# Mutating a nanobody against a bacterial GyrI-like protein

The surface covered by this nanobody is a patch of a bacterial GyrI-like domain-containing protein where helices, strands and loops meet, with aromatic and methionine side chains lying among charged ones.

Target sequence: MRFEVVMAEPRPMLYLTRTATMEPRDVEAIMGEAFGAIGAFLATSGVIPAGPPIAVYRDWDMKTGTMKIDLGFPVVSGDVPKASGGVHSGTTPAGKALKAVHHGPYRKLRDTYGALEAHMKQRGMPMSAMAWEVYVSDPDKTPEADLVTEVYMALP

Starting nanobody: QVQLQESGGGLVQPGGSLRLSCAASGSTSFLNLRGWYRQTPGNQRELVATITSDGDTDYADSLKGRFTISRENAENTVYLQMNSLKPEDTAIYYCKYIRFYLPHGYDIYWGQGTQVTVSS

Modelled complex:
């Protein structure tokens, strides 16, 4: 698996925030619900996404096994004021990050994160404060084996 | 896979002290929650103490002040210092390692247990 240090550029974003356990079934359920809700919000508000969907994972709590997830889409800056209710505005993650490209089913993402962690440990990199995923391929039009997901681990 | 090895158990008189060790090896993780549990025959395992990978500790209320959990990162080892031991502390002590796969899941690993016996 190939790893690359990149400099992520911030883009305007509309998103929902959820609290999840790190259980894969809970993450899957929350992502399905949240992306459904933000998709409906964008359609009603006349907002066309400016890029693929993004999930941002942050604020892990080891004692409870929970984290926060921001789920949404990059948007053009003119659509930022359309945020309302539970839909927040902000920016996509920015700064130095370790990137990997995950090929295949979402349920195997833990293998990609395991490989990222092993690489970081080997090179003396510190623990990330944030991770995010960009869902480059559309799961409605792409066989599960052919899915492409960009995975990013924030670096200081 | 994470491998756990407990040591430091044995026979001690009431009022005595023991120090348990749990060394971890294999595919350990940045984010982890480690701890000690104990079990007497016919009972559920009960929490003794936990420590996060960044050093945040928690204790069963009844054991606070007598037992101290600590970690040594260079040796990938957690310790349980047990002071003022009582016959009711007699149990098999198990170390636990929760390995978090950021952000997608976790695995739970247990040691094989070490016997602590406090003679009356």
């Amino acid at each position: 698996m190939r790893f690359e240090v990149v400099m992520a550029e911030p883009r305007p974003m509309l998103y929902l925030t959820r609290t999840a356990t790190m259980e894969p079934r809970d993450v899957e359920a929350i992502m399905g619900e949240a992306f459904g809700a933000i998709g409906a919000f964008l359609a009603t508000s006349g907002v066309i996404p400016a890029g693929p969907p993004i999930a941002v994972y942050r604020d892990w709590d080891m004692k409870t096994g929970t984290m926060k997830i921001d789920l949404g889409f990059p948007v053009v800056s003119g659509d930022v004021p359309k945020a309302s209710g539970g839909v927040h505005s902000g920016t996509t993650p920015a700064g130095k990050a370790l990137k990997a490209v995950h090929h295949g089913p979402y349920r195997k993402l833990r293998d990609t994160y395991g490989a990222l962690e092993a690489h970081m440990k080997q090179r003396g990199m510190p623990m990330s404060a944030m991770a995010w995923e960009v869902y480059v391929s559309d799961p409605d039009k792409t066989p599960e084996a052919d899915l492409v997901t960009e995975v990013y681990m924030a670096l200081p | 896979q994470v491998q756990l090895q407990e040591s430091g158990g044995g026979l001690v008189q009431p009022g005595g002290s023991l120090r348990l060790s749990c060394a971890a090896s294999g595919s350990t993780s940045f984010l982890n929650l480690r701890g000690w549990y104990r079990q007497t025959p016919g009972n559920q395992r009960e929490l003794v103490a936990t420590i996060t990978s960044d050093g945040d500790t928690d204790y069963a209320d009844s054991l606070k002040g007598r037992f101290t959990i600590s970690r040594e990162n260079a040796e990938n080892t957690v310790y349980l210092q047990m002071n003022s031991l009582k016959p009711e502390d007699t149990a098999i002590y198990y170390c636990k390692y929760i390995r978090f796969y950021l952000p997608h899941g976790y695995d739970i690993y247990w040691g094989q247990g070490t016997q602590v016996t406090v003679s009356s």

Residues are numbered sequentially along each chain, without an antibody numbering scheme. At the start, the binder's CDR1 lay across target E117, K121 and M127, CDR2 met target M62 and K63, and CDR3 reached target Y57, W60, R110 and Y113. All structures and binding outcomes here were computed, and none was measured experimentally. Each step mutated the best design so far, called the parent.

Step 1. T28A replaced a CDR1 threonine that hydrogen-bonded to target K121 through both side chain and backbone. The computed result was essentially unaltered binding, and the parent was kept. The alanine only grazed K121, while binder F30 picked up target P126. Those hydrogen bonds were probably worth little, as is common where water competes for a lysine.

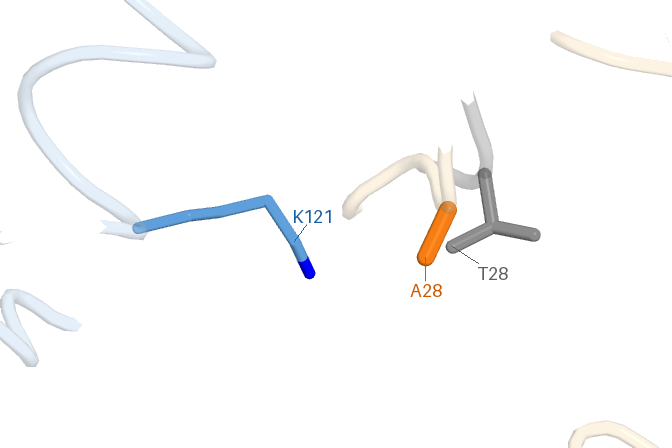
T28A beside target K121, with the old side chain in gray, the new one in orange and the target in blue. The close-ups each come from a single predicted structure, whose polar contacts are dashed; the discussion ignores those that don't recur across predictions.

Step 2. I98V shortened a CDR3 residue that had no steady contact with the target. The complex showed about the same predicted binding, so the parent stayed. Valine made no steady contact either, and the missing methyl group apparently mattered little to the loop.

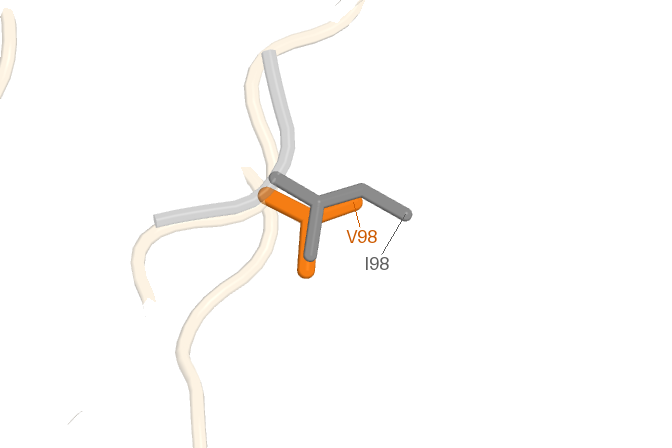
I98V, with no target residue near enough to be drawn.

Step 3. N32Y enlarged a CDR1 residue that brushed target M62, and L102Q put an amide in place of a CDR3 leucine resting on target W60. The binder was predicted to hold on far more loosely than the parent and was dropped. It could not be placed reliably on the target. Crowding at 32 or polarity at 102 could be responsible, but the pair did not separate them.

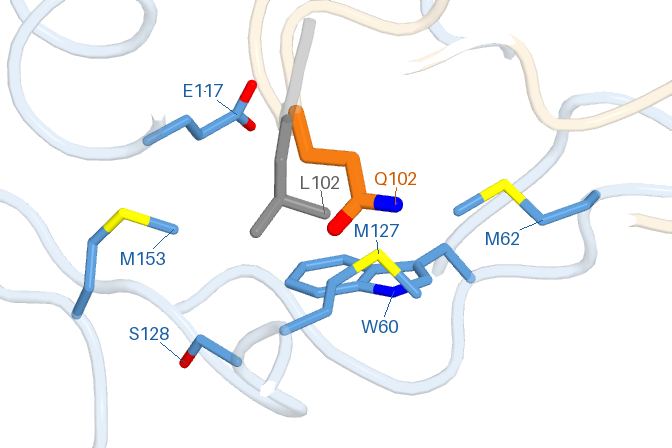
L102Q among target W60, M62, M127 and M153.

Step 4. P103V exchanged a CDR3 proline lying against target Y57, M67 and Y113. Its predicted effect was to improve binding, and the variant became the parent. Valine kept Y57 and M67 and reached target V27, while binder L102 took over the contact with Y113. Binder F30 gained target P126, although G105 lost its backbone hydrogen bond to target M22. Freed from the proline ring, the loop may have settled better into this hydrophobic area.

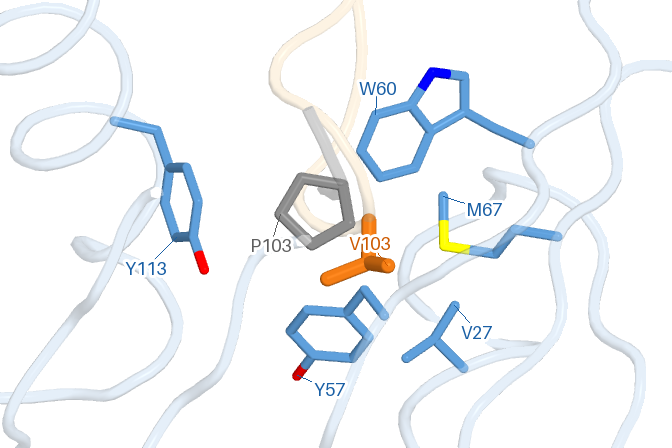
P103V with target V27, Y57, W60, M67 and Y113.

Step 5. F30N removed a CDR1 ring that lay against target E117, M120, K121, P126 and M127, at a position whose backbone hydrogen-bonded to E117. Compared with the parent, the variant showed a predicted loss of affinity and was set aside. Asparagine made only glancing contacts, and the backbone bond was gone. A small amide probably could not cover this largely nonpolar shelf.

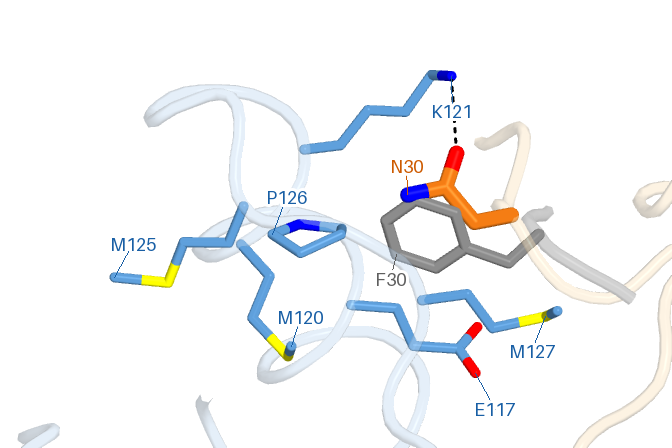
F30N facing target E117, M120, K121, P126 and M127.

Step 6. S29R lengthened a CDR1 serine that skimmed target E117 and K121, and Y101D replaced a CDR3 tyrosine lying on target R110 and G114. This binder was predicted to grip much worse and was discarded. No trustworthy pose emerged. On paper each new charge had an opposite partner nearby, but the bulk of arginine or the loss of the ring may have outweighed that attraction.

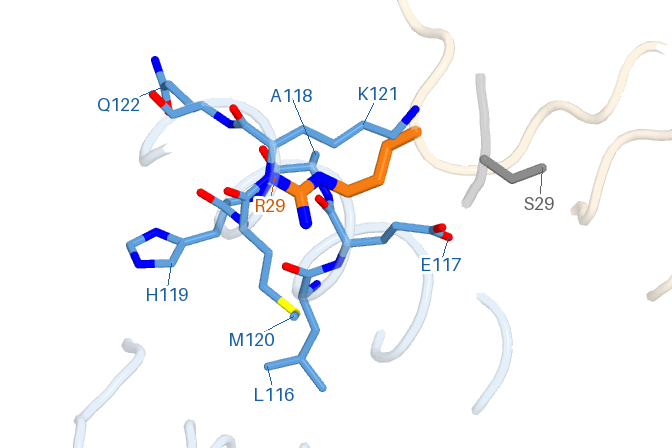
S29R near target E117 and K121, with the variant superimposed on the earlier design's pose.

Step 7. L31D changed a CDR1 leucine touching target W60, M62 and M127, while F100M changed a CDR3 ring touching target M22 and M62. The calculation gave far weaker binding, and the parent stood. D31 no longer met W60, M100 no longer met M62, and binder Y106 lost hold of target E23. A carboxylate among methionines was probably costly, though the loss of the ring may also have contributed.

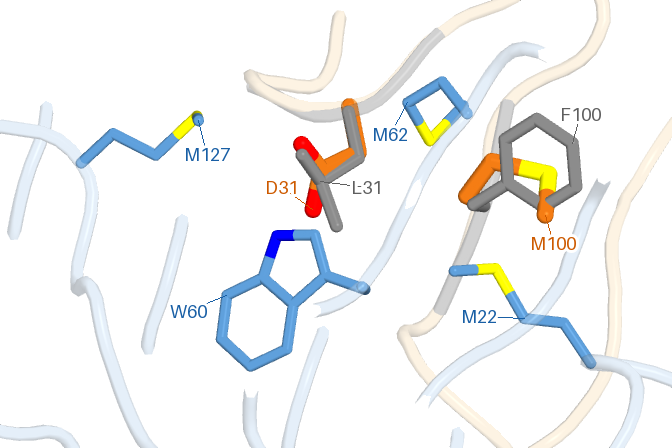
L31D and F100M with target M22, W60, M62 and M127.

Step 8. N32G removed the side chain that brushed target M62, and Y101H put a smaller ring where tyrosine met target R110 and G114. The complex showed severely impaired binding in the prediction, and neither mutation was kept. Histidine lay against R110 and hydrogen-bonded to it but left G114, and binder V103 lost target V27. Several contacts appeared elsewhere, including binder L102 with target M127, so the contacts did not readily explain so large a drop.

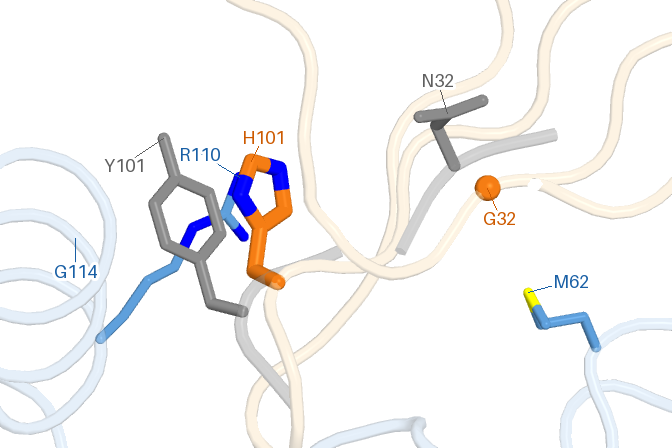
Y101H and N32G with target M62, R110 and G114.

Step 9. F30H altered the ring on the shelf around target M120 and M127, and F100E replaced the ring against target M22 and M62. The binder was expected to hold on much more loosely than the parent, which was retained. The model found no convincing placement. Both mutations brought polar groups to nonpolar surfaces, and either could have been enough.

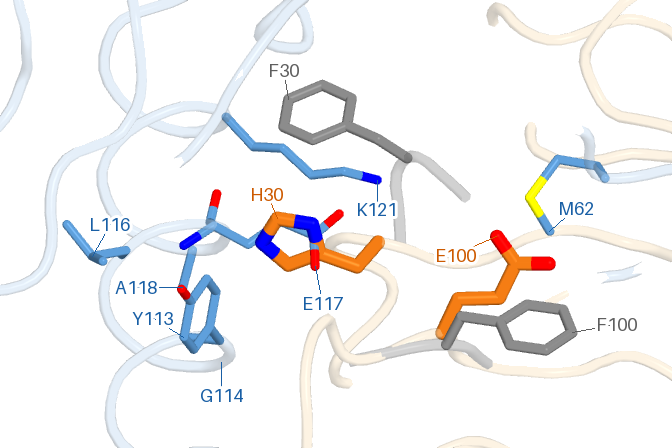
F30H and F100E with target M62, Y113, E117 and K121, the variant overlaid on the earlier design's pose.

Step 10. L102A cut back a leucine that in this parent touched target Y57, W60, M67 and Y113. This sharply reduced predicted binding and was rejected. Alanine kept only Y113, while binder V103 left target V27 and met W60 and Y113 instead. The leucine evidently filled a hydrophobic hollow that its neighbor could not fill in its place.

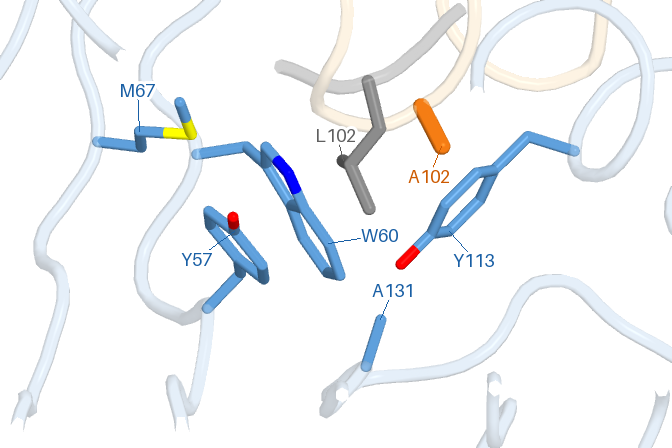
L102A with target Y57, W60, M67, Y113 and A131.

Step 11. R99M replaced the CDR3 arginine that formed a salt bridge with target E117, and Y101Q replaced the tyrosine on target R110 and G114. The variant showed lower predicted affinity than the parent and went no further. Methionine found no steady partner, and glutamine scarcely reached R110. Losing the charge pair, the ring's flat contact, or both probably accounted for the decline.

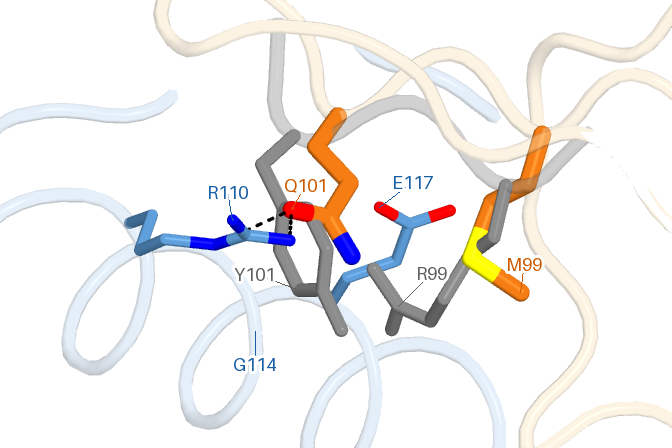
Y101Q and R99M with target R110, G114 and E117.

Step 12. S29V put a branched side chain in place of the serine that skimmed target E117 and K121. The modelled grip was far worse, and serine was retained. Valine touched the same residues just as lightly, but the salt bridge between binder R99 and E117 disappeared. The effect was probably indirect, perhaps through the shape of CDR1.

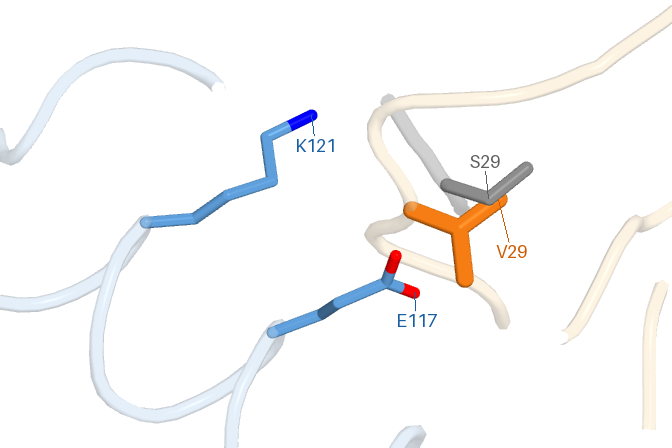
S29V next to target E117 and K121.

Step 13. L31F enlarged the leucine against target W60, M62 and M127, and T52K lengthened a CDR2 threonine touching target M62. Computed binding was much weaker, leaving the parent in place. The complex had no dependable pose. The ring may have been too large for its site, or the lysine may have been repelled by target K63.

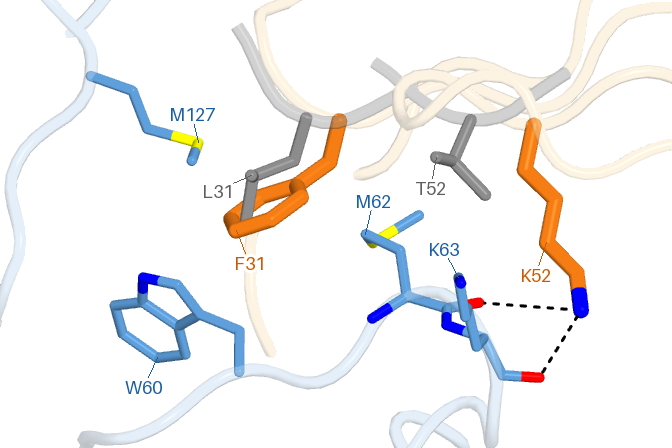
L31F and T52K with target W60, M62, K63 and M127.

Step 14. F30I exchanged the ring spanning target E117, M120, K121, P126 and M127 for an aliphatic side chain. Predicted binding was badly impaired, and the mutation was dropped. Yet isoleucine kept the backbone hydrogen bond and every partner except P126, and binder L31 gained a backbone bond to E117. These contacts did not explain the loss, but hydrophobicity alone was apparently insufficient here.

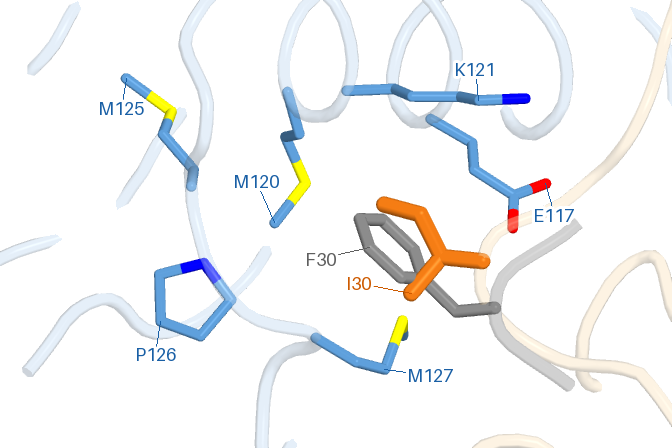
F30I against target E117, M120, K121, P126 and M127.

Step 15. F30V shrank the same ring on the M120 and M127 shelf, and V103P restored proline where valine touched target V27, Y57 and M67. The binder was predicted to hold on more loosely than the parent and was not kept. V30 retained only M127, and P103 met Y57 and Y113. Binder G105 regained its bond to target M22, but L102 lost target Y113, and T28 and Y106 lost hydrogen bonds. Earlier steps suggested that both mutations could have contributed.

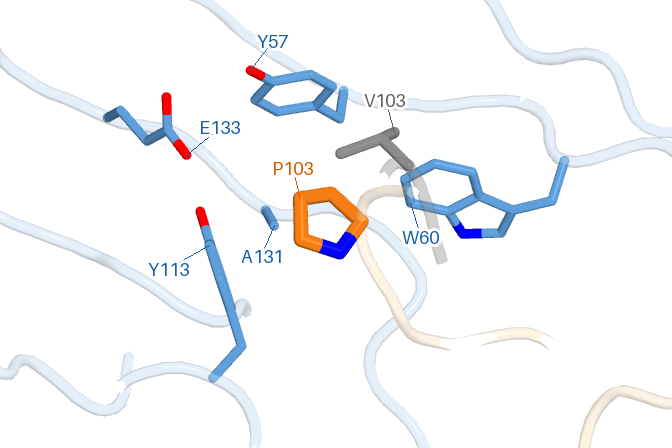
V103P with target Y57, W60 and Y113, the old binder superimposed on the new pose.

Step 16. F30Q put a longer amide in place of the ring lying between target E117 and M127. It reduced predicted binding, so phenylalanine stayed. Glutamine touched M127 and hydrogen-bonded to the backbone of target M125 and M127, but gave up the helix bearing E117, M120 and K121. The new bonds apparently did not repay the loss of the ring's broad contact.

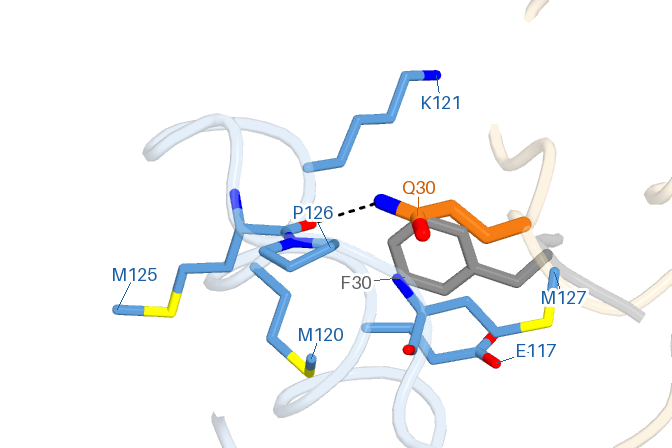
F30Q with target E117, M120, K121, M125 and M127.

Step 17. L102Y enlarged the leucine seated among target Y57, W60, M67 and Y113. The variant showed a computed loss of affinity relative to the parent and was set aside. Tyrosine kept W60 and Y113 and reached target M153, but lost Y57 and M67. Taken with the alanine result, this suggested a hollow suited to leucine's size and shape.

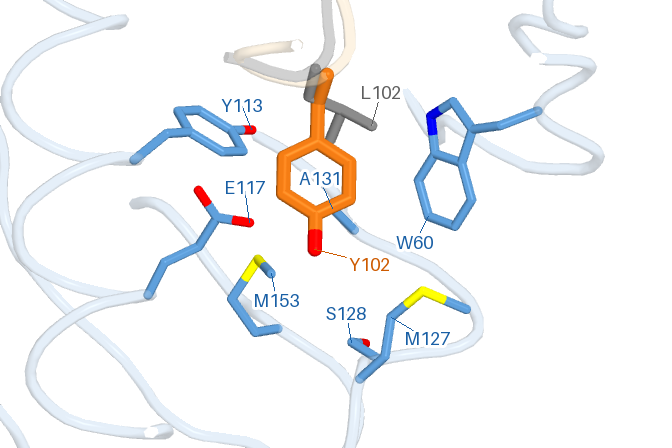
L102Y with target W60, Y113, M127 and M153.

Step 18. R34M replaced a CDR1 arginine with no steady target contact, and V103G removed the side chain touching target V27, Y57 and M67. This binder was predicted to grip better, and both mutations were kept. M34 still had no steady contact, and G103 only skirted target P24, V27, Y57 and M67. Binder T57 gained a backbone hydrogen bond to target K63, while D56 came close to the like-charged target D61. The contacts offered no clear explanation: glycine may have eased the CDR3 turn, or methionine may have supported the loops better, but neither was tested alone.

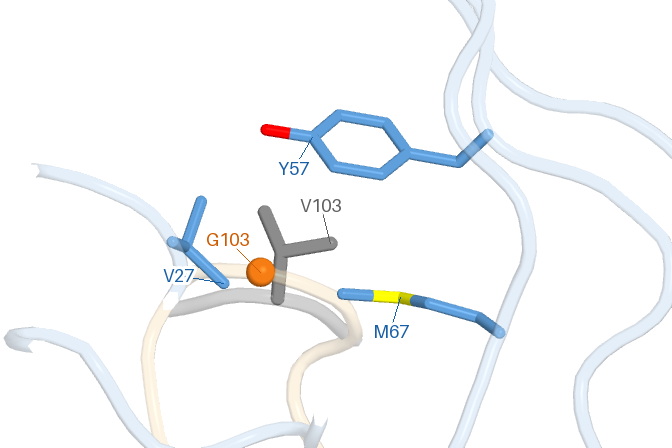
V103G with target V27, Y57 and M67.

The design from step 18 was the best overall. It differed from the start by R34M and P103G, and it was predicted to bind far better than the start, with a confidently modelled interface.

Final nanobody: QVQLQESGGGLVQPGGSLRLSCAASGSTSFLNLMGWYRQTPGNQRELVATITSDGDTDYADSLKGRFTISRENAENTVYLQMNSLKPEDTAIYYCKYIRFYLGHGYDIYWGQGTQVTVSS

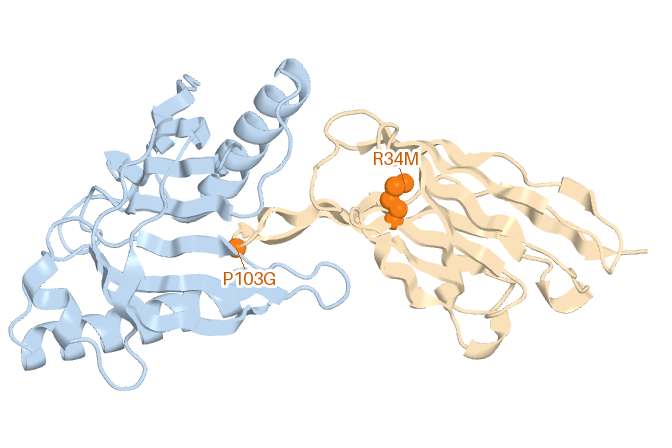
The final complex, with the target in pale blue, the binder in pale orange and the side chains that differ from the start as orange spheres.

For this target, the predictions favored well-fitted hydrophobic side chains. The clearest cases were phenylalanine at binder position 30, on the shelf formed by target E117, M120, K121 and M127, and leucine at 102, against target W60 and Y113. Paired mutations gave less direct support for binder L31 and F100 around target M62, Y101 on target R110, and R99 opposite target E117. Binder H104, Y106 and D107 made polar contacts with target E133, E23 and R110, respectively, but were never varied.

The predictions also favored keeping serine at binder position 29 and avoiding proline at 103, where valine did better and glycine, together with M34, did better still. T28 and I98 each tolerated a smaller side chain. The changes to avoid were polar or branched aliphatic replacements for F30, a much smaller or larger residue at 102 and, more tentatively, new charges against the target's methionines.